Substitutions in a nanobody against a YtkA-like domain

The target is a YtkA-like domain-containing protein from Rhodobacterales, and the sequence here may be a single domain of it.

Target: MLSDGRIDVQVYATGNRDVRMDIQFMPDADAIESVDMRPDVNFAMVEMHMDGLTPPLELVEAGVWRVNLKLPMAGLWIVNVGFGEEFAEVQFDAP

Starting nanobody: QVQLVESGGGLVRPGGSLRLSCAASGSLFRRSYIGWYRQAPGKQRELVARIFPFGLTYYADSVKGRFTISRDNAKNAVYLQMNSLKPEDTAVYYCNAYLMTRDGEDYWGQGTQVTVSS

Predicted starting complex, target first:
Amino acid sequence: MLSDGRIDVQVYATGNRDVRMDIQFMPDADAIESVDMRPDVNFAMVEMHMDGLTPPLELVEAGVWRVNLKLPMAGLWIVNVGFGEEFAEVQFDAP
Amino acid sequence: QVQLVESGGGLVRPGGSLRLSCAASGSLFRRSYIGWYRQAPGKQRELVARIFPFGLTYYADSVKGRFTISRDNAKNAVYLQMNSLKPEDTAVYYCNAYLMTRDGEDYWGQGTQVTVSS
Repeated sequence: MLSDGRIDVQVYATGNRDVRMDIQFMPDADAIESVDMRPDVNFAMVEMHMDGLTPPLELVEAGVWRVNLKLPMAGLWIVNVGFGEEFAEVQFDAP
Repeated sequence: QVQLVESGGGLVRPGGSLRLSCAASGSLFRRSYIGWYRQAPGKQRELVARIFPFGLTYYADSVKGRFTISRDNAKNAVYLQMNSLKPEDTAVYYCNAYLMTRDGEDYWGQGTQVTVSS
């Protein structure tokens, strides 16, 4: 569940450790410069120690970003997506 | 630029309890997952418990039901309540913070000794 309606994160774990994630950000009307703001994205495993993963980001259109990556391991993951001081956190399983 | 300070370690008899604290400076805390790790002499450092920014927790099998991790965002602190302590829990306990941003910043405390002995 997303805790902030201004950040919408959809994670699709499509098998074989492949992940697609879509990120939508709707900044306040007086913050038009933030349409160029790049999200901070970090993937971490929940049940074991590893350094976080910061994937390449694709800008689809203003305020809409996409990630495609293959995770190094299957299991329970969490991704943190931030825009400045606001962030969202999504738990997902990667088969 | 960010510091983690552990406290609460000490000597305790088997079956006793200790509460470890990890205090963080700066704005690191709110967006970090915080973990407690331990390292006994001659062994590799191991993850004991972890808590994520919105409160999801993880515990190693060896401590489940005995240890509880919690966080207080207002005080920038994480706690490890350690109950039913065993000699096997003897180790240096380290607080770790991982800032879940694009650059991924990893911070460690100095460690606090926990000794469980009769």

The site spans several strands and their adjoining loops. It offers hydrophobic side chains (V46, I78, F87), acidic ones (D40, D51, E89), other polar groups (N42, H49, N80) and accessible backbone from M45 to M48. Numbering runs sequentially along each chain and follows no antibody scheme.

Every structure and effect described here comes from computational prediction, and none is measured. Each mutant is made from, and compared with, the best design so far, called the parent.

1. Q: Does the R50→P mutant bind the target more tightly than the starting design does? A: No, it is predicted to bind far less tightly. The binder's R50, in CDR2, hydrogen-bonds to the backbone of target M45 and M48. Proline has no donor to offer and may also distort the binder's own backbone. The mutant cannot be placed on the target with confidence.

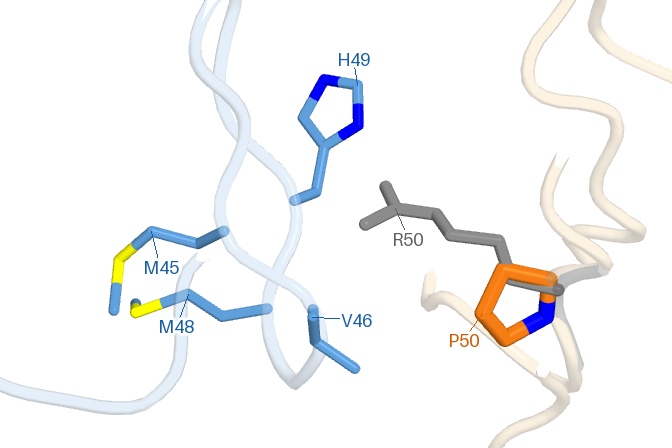
R50→P laid onto the parent's pose, with the old side chain gray, the new one orange, and target M45, V46, M48 and H49 blue. In every panel, a dashed line is a polar contact in that particular model; some don't hold up in repeat predictions, and the text doesn't count them.

2. Q: If we drop R31→H from the panel, do we miss a better binder? A: No, predicted binding declines. In CDR1, R31 forms a salt bridge with target D40, hydrogen-bonds to that residue's backbone and to N80, and rests against F87. Histidine is shorter and mostly neutral, so it probably cannot do all these jobs, though its placement is uncertain.

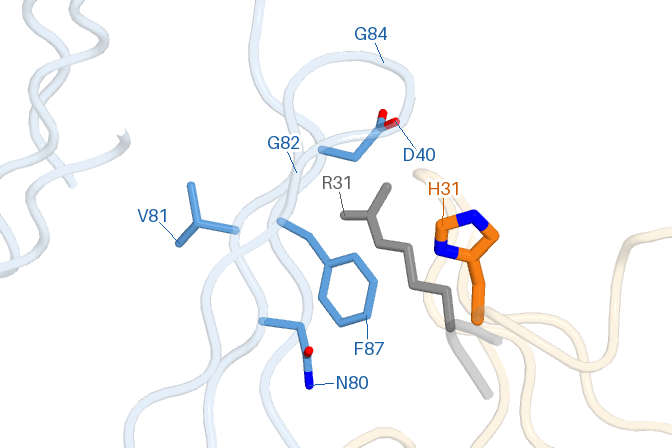
R31→H beside target D40, N80 and F87.

3. Q: Can you tell me whether Y58→W affects binding? A: It seems to: modelled binding weakens. Y58 of CDR2 lies against target E47 and hydrogen-bonds to its backbone. No reliable pose emerges with tryptophan, whose larger ring and missing hydroxyl are both possible causes.

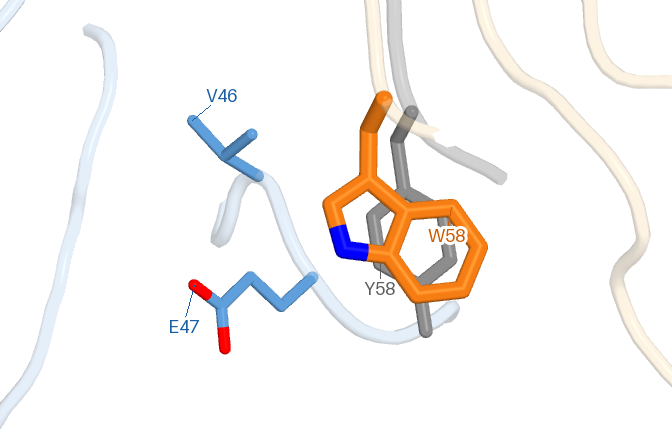
Y58→W beside target V46 and E47.

4. Q: Does R50→L/Y98→L/G104→W disrupt association with the target? A: Yes, severe disruption is predicted. Leucine cannot supply the hydrogen bonds of binder R50, nor those that Y98 in CDR3 makes to target N42 and the G52 backbone. Tryptophan adds bulk where G104, also in CDR3, only grazes target N42. With three substitutions and no trustworthy pose, we cannot divide the blame.

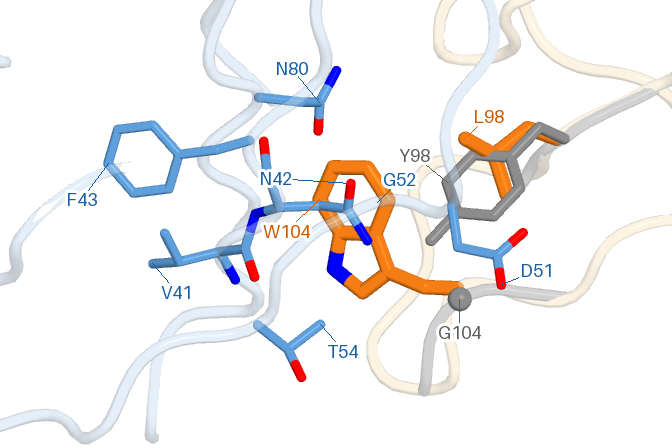
Y98→L/G104→W laid onto the parent's pose, near target N42, D51 and G52.

5. Q: Does F52→S/Y98→N/M100→L bind more tightly than the parent? A: No, it is expected to bind much less tightly. F52 in CDR2 covers target V46 and I78, while in CDR3, Y98 meets target N42 and G52 and M100 meets target N42 and N80. Two aromatic rings give way to small polar groups, which plausibly costs packing, but the pose is unresolved and no substitution is isolated.

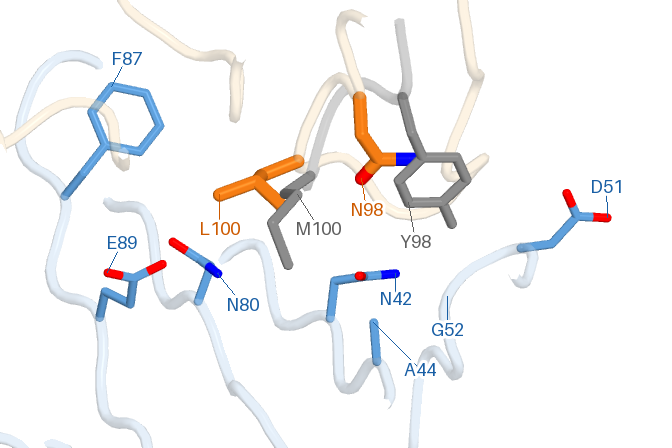
Y98→N/M100→L near target N42, A44, G52 and N80.

6. Q: Would leaving out F54→S mean missing a better binder? A: Yes, keep it; it is predicted to bind better. F54 in CDR2 leans on target F87 and E89, whereas serine hydrogen-bonds to E89 through both backbone and side chain. A small donor seems to suit this acidic neighbour better than a ring does. Binder L28 also gains packing with target G84 and E85, and binder R31 with target G82. This mutant becomes the parent.

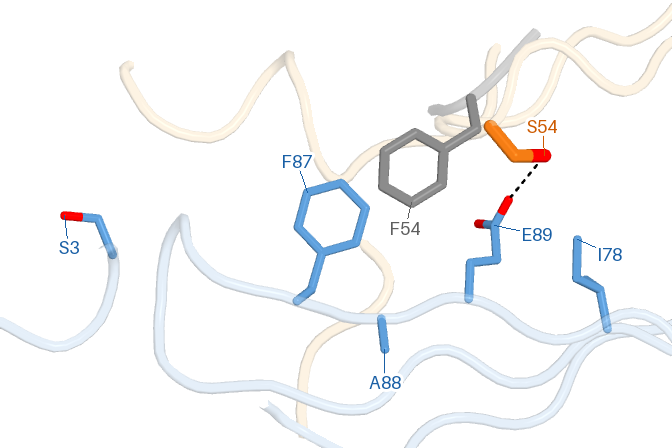
F54→S beside target I78, F87 and E89.

7. Q: Does R50→P affect binding in this new parent? A: It seems to: predicted binding weakens sharply. Binder R50 now reaches the backbone of target V46 as well as M45 and M48. Proline cannot replace those hydrogen bonds, and again no dependable pose is found.

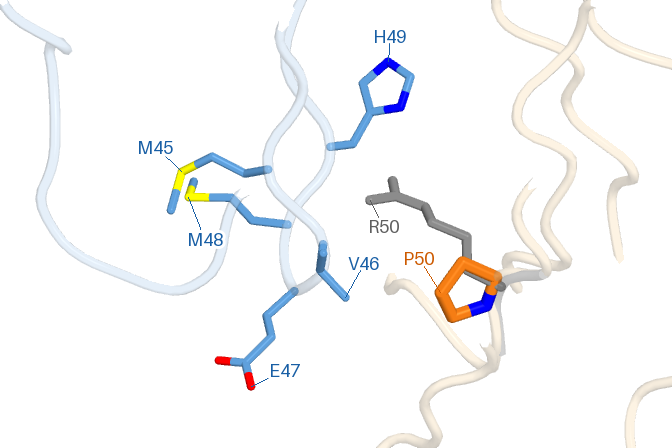
R50→P laid onto the parent's pose, beside target M45, V46 and M48.

8. Q: Does R50→E disrupt association? A: Yes, computed association suffers greatly. Arginine donates hydrogen bonds to the target's backbone carbonyls, whereas glutamate is itself an acceptor and would bring negative charge near target E47. That mismatch is a likely explanation, though the mutant's position is uncertain.

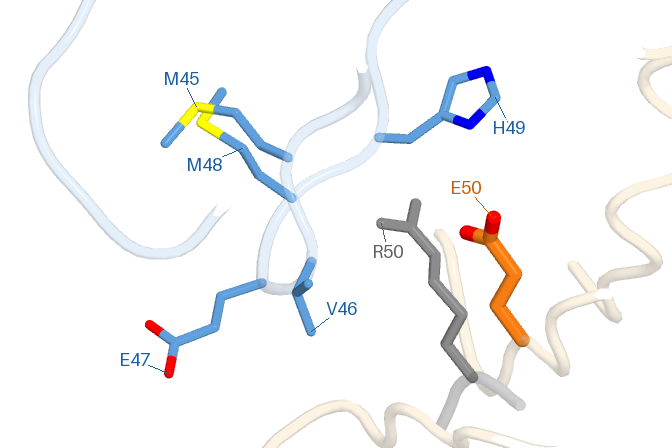
R50→E beside target M45, V46, E47 and M48.

9. Q: Does R50→Y/F52→L/G104→S hold the target more tightly than the parent does? A: No, far less tightly, by prediction. The binder gives up the arginine that bonds to the target backbone and the ring that covers target V46 and I78, and no convincing pose remains. Losing R50 might be enough, given the single mutants, but the three effects are not separated.

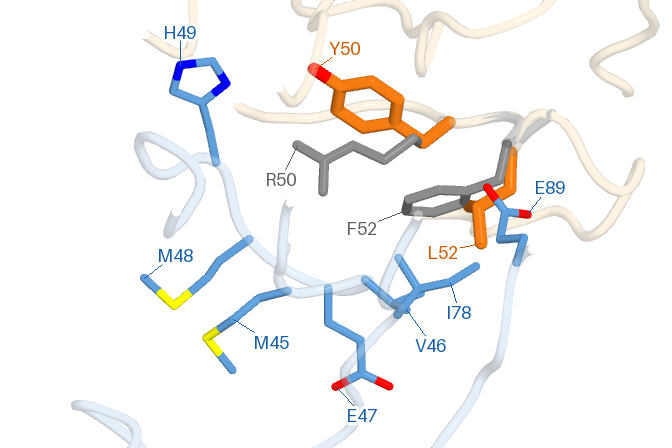
R50→Y/F52→L laid onto the parent's pose, near target M45, V46, M48 and I78.

10. Q: Suppose we set S54→N aside; do we lose a better binder? A: No, modelled binding declines. Asparagine keeps the backbone hydrogen bond to target E89, but its side chain merely rests on that residue where serine's hydroxyl bonds to it. Binder L28 also loses its packing with target G84 and E85, and binder R31 with target N80. Being polar is apparently not enough without the geometry to match.

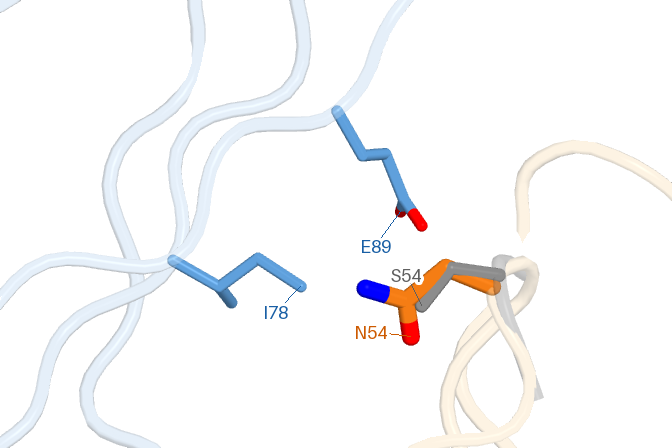
S54→N beside target I78 and E89.

11. Q: Can you say whether F52→N changes binding? A: It appears to: predicted binding is much weaker. Binder F52 sits on target V46 and I78, and a small polar amide is presumably a poor partner for these hydrocarbon side chains. The mutant's own contacts cannot be assigned reliably.

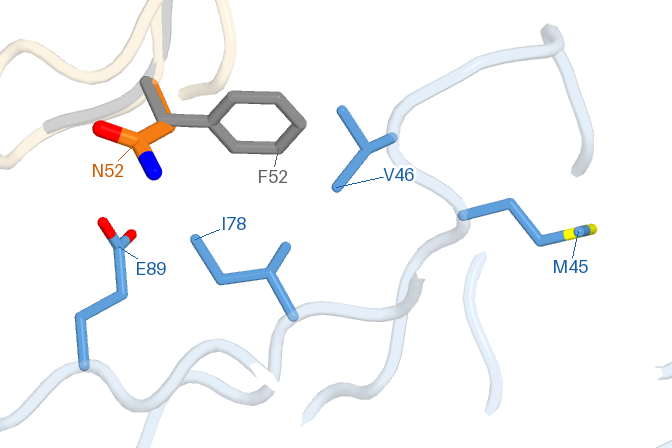
F52→N laid onto the parent's pose, beside target V46 and I78.

12. Q: Does G104→S on its own disrupt association? A: Yes, association is predicted to weaken. Glycine brushes target N42, and serine only brushes N42 and G52, so the local contacts explain little. Farther away, binder L28 loses packing with target G84 and E85, and binder R31 with target N80. Glycine may permit a CDR3 shape that helps seat the binder.

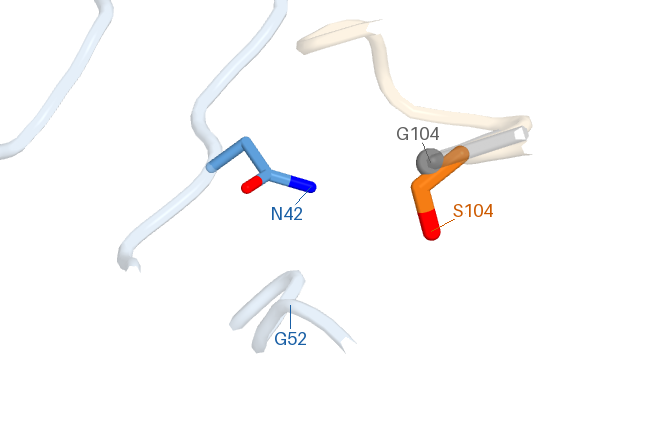
G104→S beside target N42 and G52.

13. Q: Is F52→Y a tighter binder than the parent? A: No, it is computed to bind less tightly. Tyrosine still covers target V46 and I78 and adds a hydrogen bond to the M45 backbone, while binder L28 loses contact with target G84. The new bond may not repay the cost of taking a hydroxyl out of water.

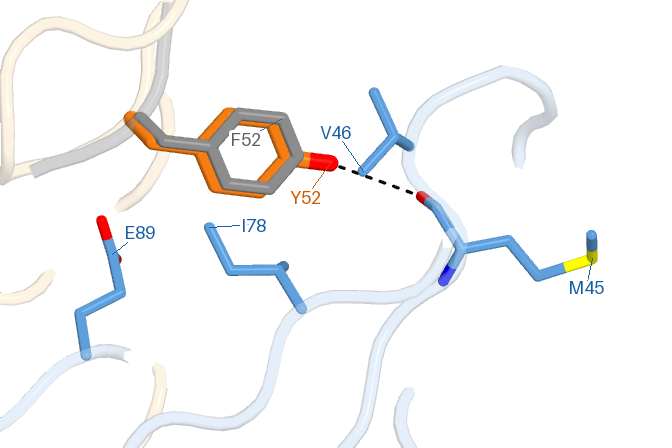
F52→Y beside target M45, V46 and I78.

14. Q: Would dropping F52→M cost us a better binder? A: No, expected binding declines. Methionine keeps contact with target V46 and I78. Binder Y33 gains packing with target I78 and binder M100 with target A44, but binder L28 and R31 lose theirs around target G82, G84 and E85. A flexible chain may fill this space less well than a flat ring.

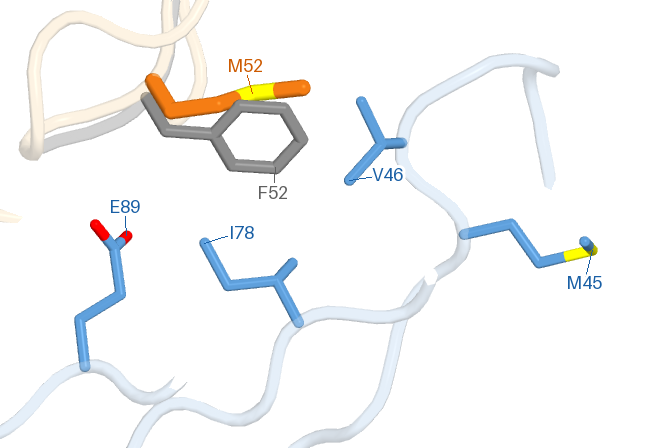
F52→M beside target V46 and I78.

15. Q: Does F52→L alone make a difference to binding? A: It seems to: predicted binding falls steeply. Leucine touches target I78 and E89 but no longer V46. Binder Y33 shifts from target A44 to I78, and binder L56 loses target V46 and Q91. Hydrophobicity alone seems insufficient, since the milder losses, tyrosine and methionine, both span target V46 and I78.

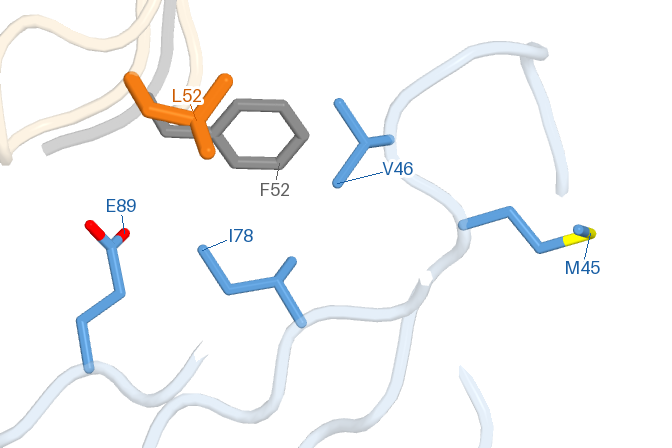
F52→L beside target V46, I78 and E89.

16. Q: Does L56→V disrupt association? A: No, the prediction is that it promotes association. In CDR2, leucine contacts target V46 and Q91, while valine keeps Q91 and trades V46 for I78. The shorter, branched side chain may fit more neatly against this hydrophobic patch. V56 joins S54 in the parent.

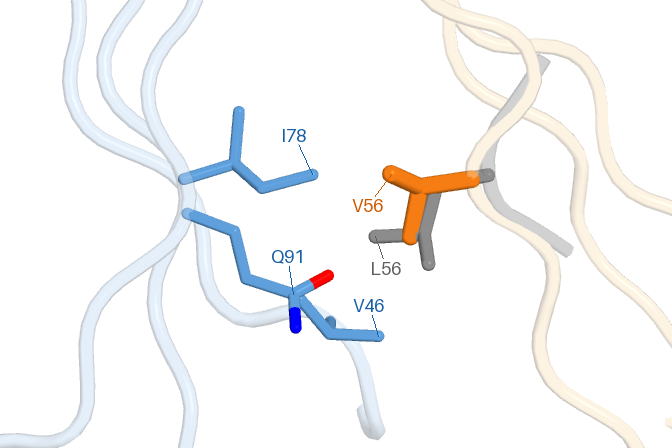
L56→V beside target V46, I78 and Q91.

17. Q: Does P53→S/L99→A/D106→E bind more tightly than the parent? A: Yes, tighter binding is predicted. In CDR2, S53 keeps proline's contact with target F87 and adds a backbone hydrogen bond to E89, plausibly through the amide hydrogen that proline lacks. In CDR3, position 99 only skims target N42 before and after. The longer E106 hydrogen-bonds to target H49, which aspartate scarcely reaches, though it lies near the like charge of target D51. Binder R30 gains contact with target F87, and binder M100 with target A44 and I78, while some CDR1 contacts at target G82, G84 and E85 disappear. No single substitution can claim the gain, and all three are carried forward.

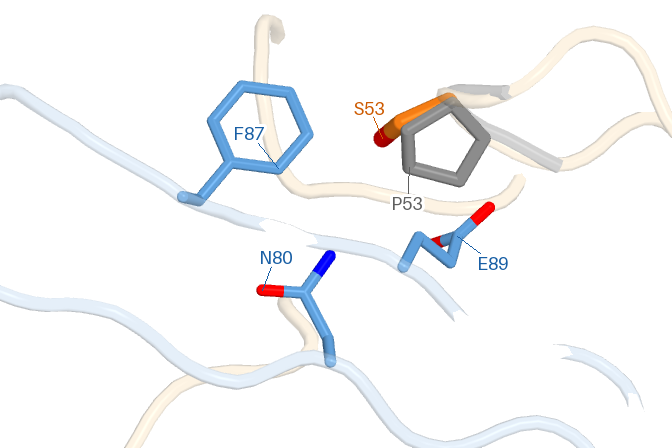
P53→S beside target N80, F87 and E89.

18. Q: If R31→Y leaves the panel, does a better binder go with it? A: No, modelled binding declines greatly. Tyrosine could in principle lie against target F87, but it cannot form arginine's salt bridge with target D40, and no credible pose results. Together with histidine, this suggests that a long, positively charged side chain matters here.

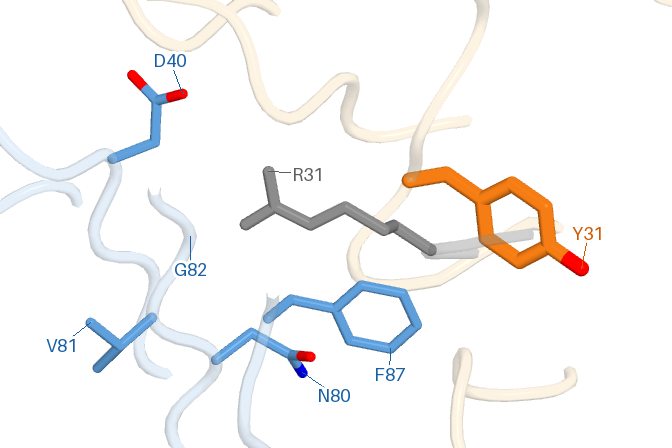
R31→Y beside target D40, N80 and F87.

19. Q: Can you tell me whether Y98→S affects binding? A: It doesn't appear to: predicted binding is about the same. Serine gives up tyrosine's packing and hydrogen bonds at target N42 and G52 and only grazes H49. Binder R50 also loses its bond to target V46. New packing of binder Y33 with target A44, and binder M100 with target F43 and V79, may compensate. A residue with many contacts can still be replaceable. The parent keeps Y98.

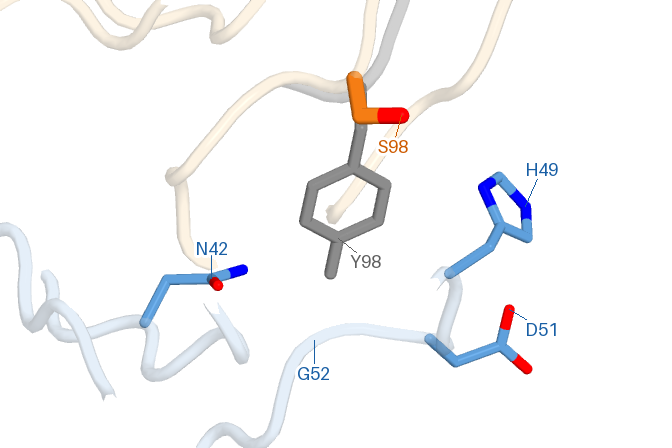
Y98→S beside target N42, H49 and G52.

The best design overall is mutant 17, carrying P53→S/F54→S/L56→V/L99→A/D106→E. It is predicted to bind far better than the start, and its modelled interface is moderately confident.

Final nanobody: QVQLVESGGGLVRPGGSLRLSCAASGSLFRRSYIGWYRQAPGKQRELVARIFSSGVTYYADSVKGRFTISRDNAKNAVYLQMNSLKPEDTAVYYCNAYAMTRDGEEYWGQGTQVTVSS

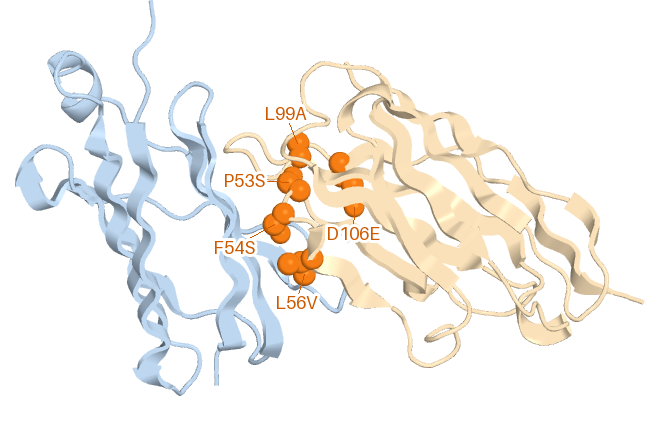
The final complex, with the target pale blue, the binder pale orange and the side chains that differ from the start as orange spheres.

What, then, does this target want from a binder? The predictions favor arginine at binder position 50, to hydrogen-bond to the backbone of target M45, V46 and M48, and arginine at 31, to engage target D40, N80 and F87. They favor phenylalanine at 52 across target V46 and I78, with a compact valine nearby at 56. Facing target E89, they favor serine at 54, which bonds through both backbone and hydroxyl. Binder S53, A99 and E106 are supported only as a group.

The predictions argue against replacing either arginine, or exchanging binder F52 even for another hydrophobic or aromatic residue. They also disfavor trading the binder's S54 for asparagine, Y58 for tryptophan or G104 for serine. Binder position 98, for all its contacts, tolerates serine with no clear change in predicted binding.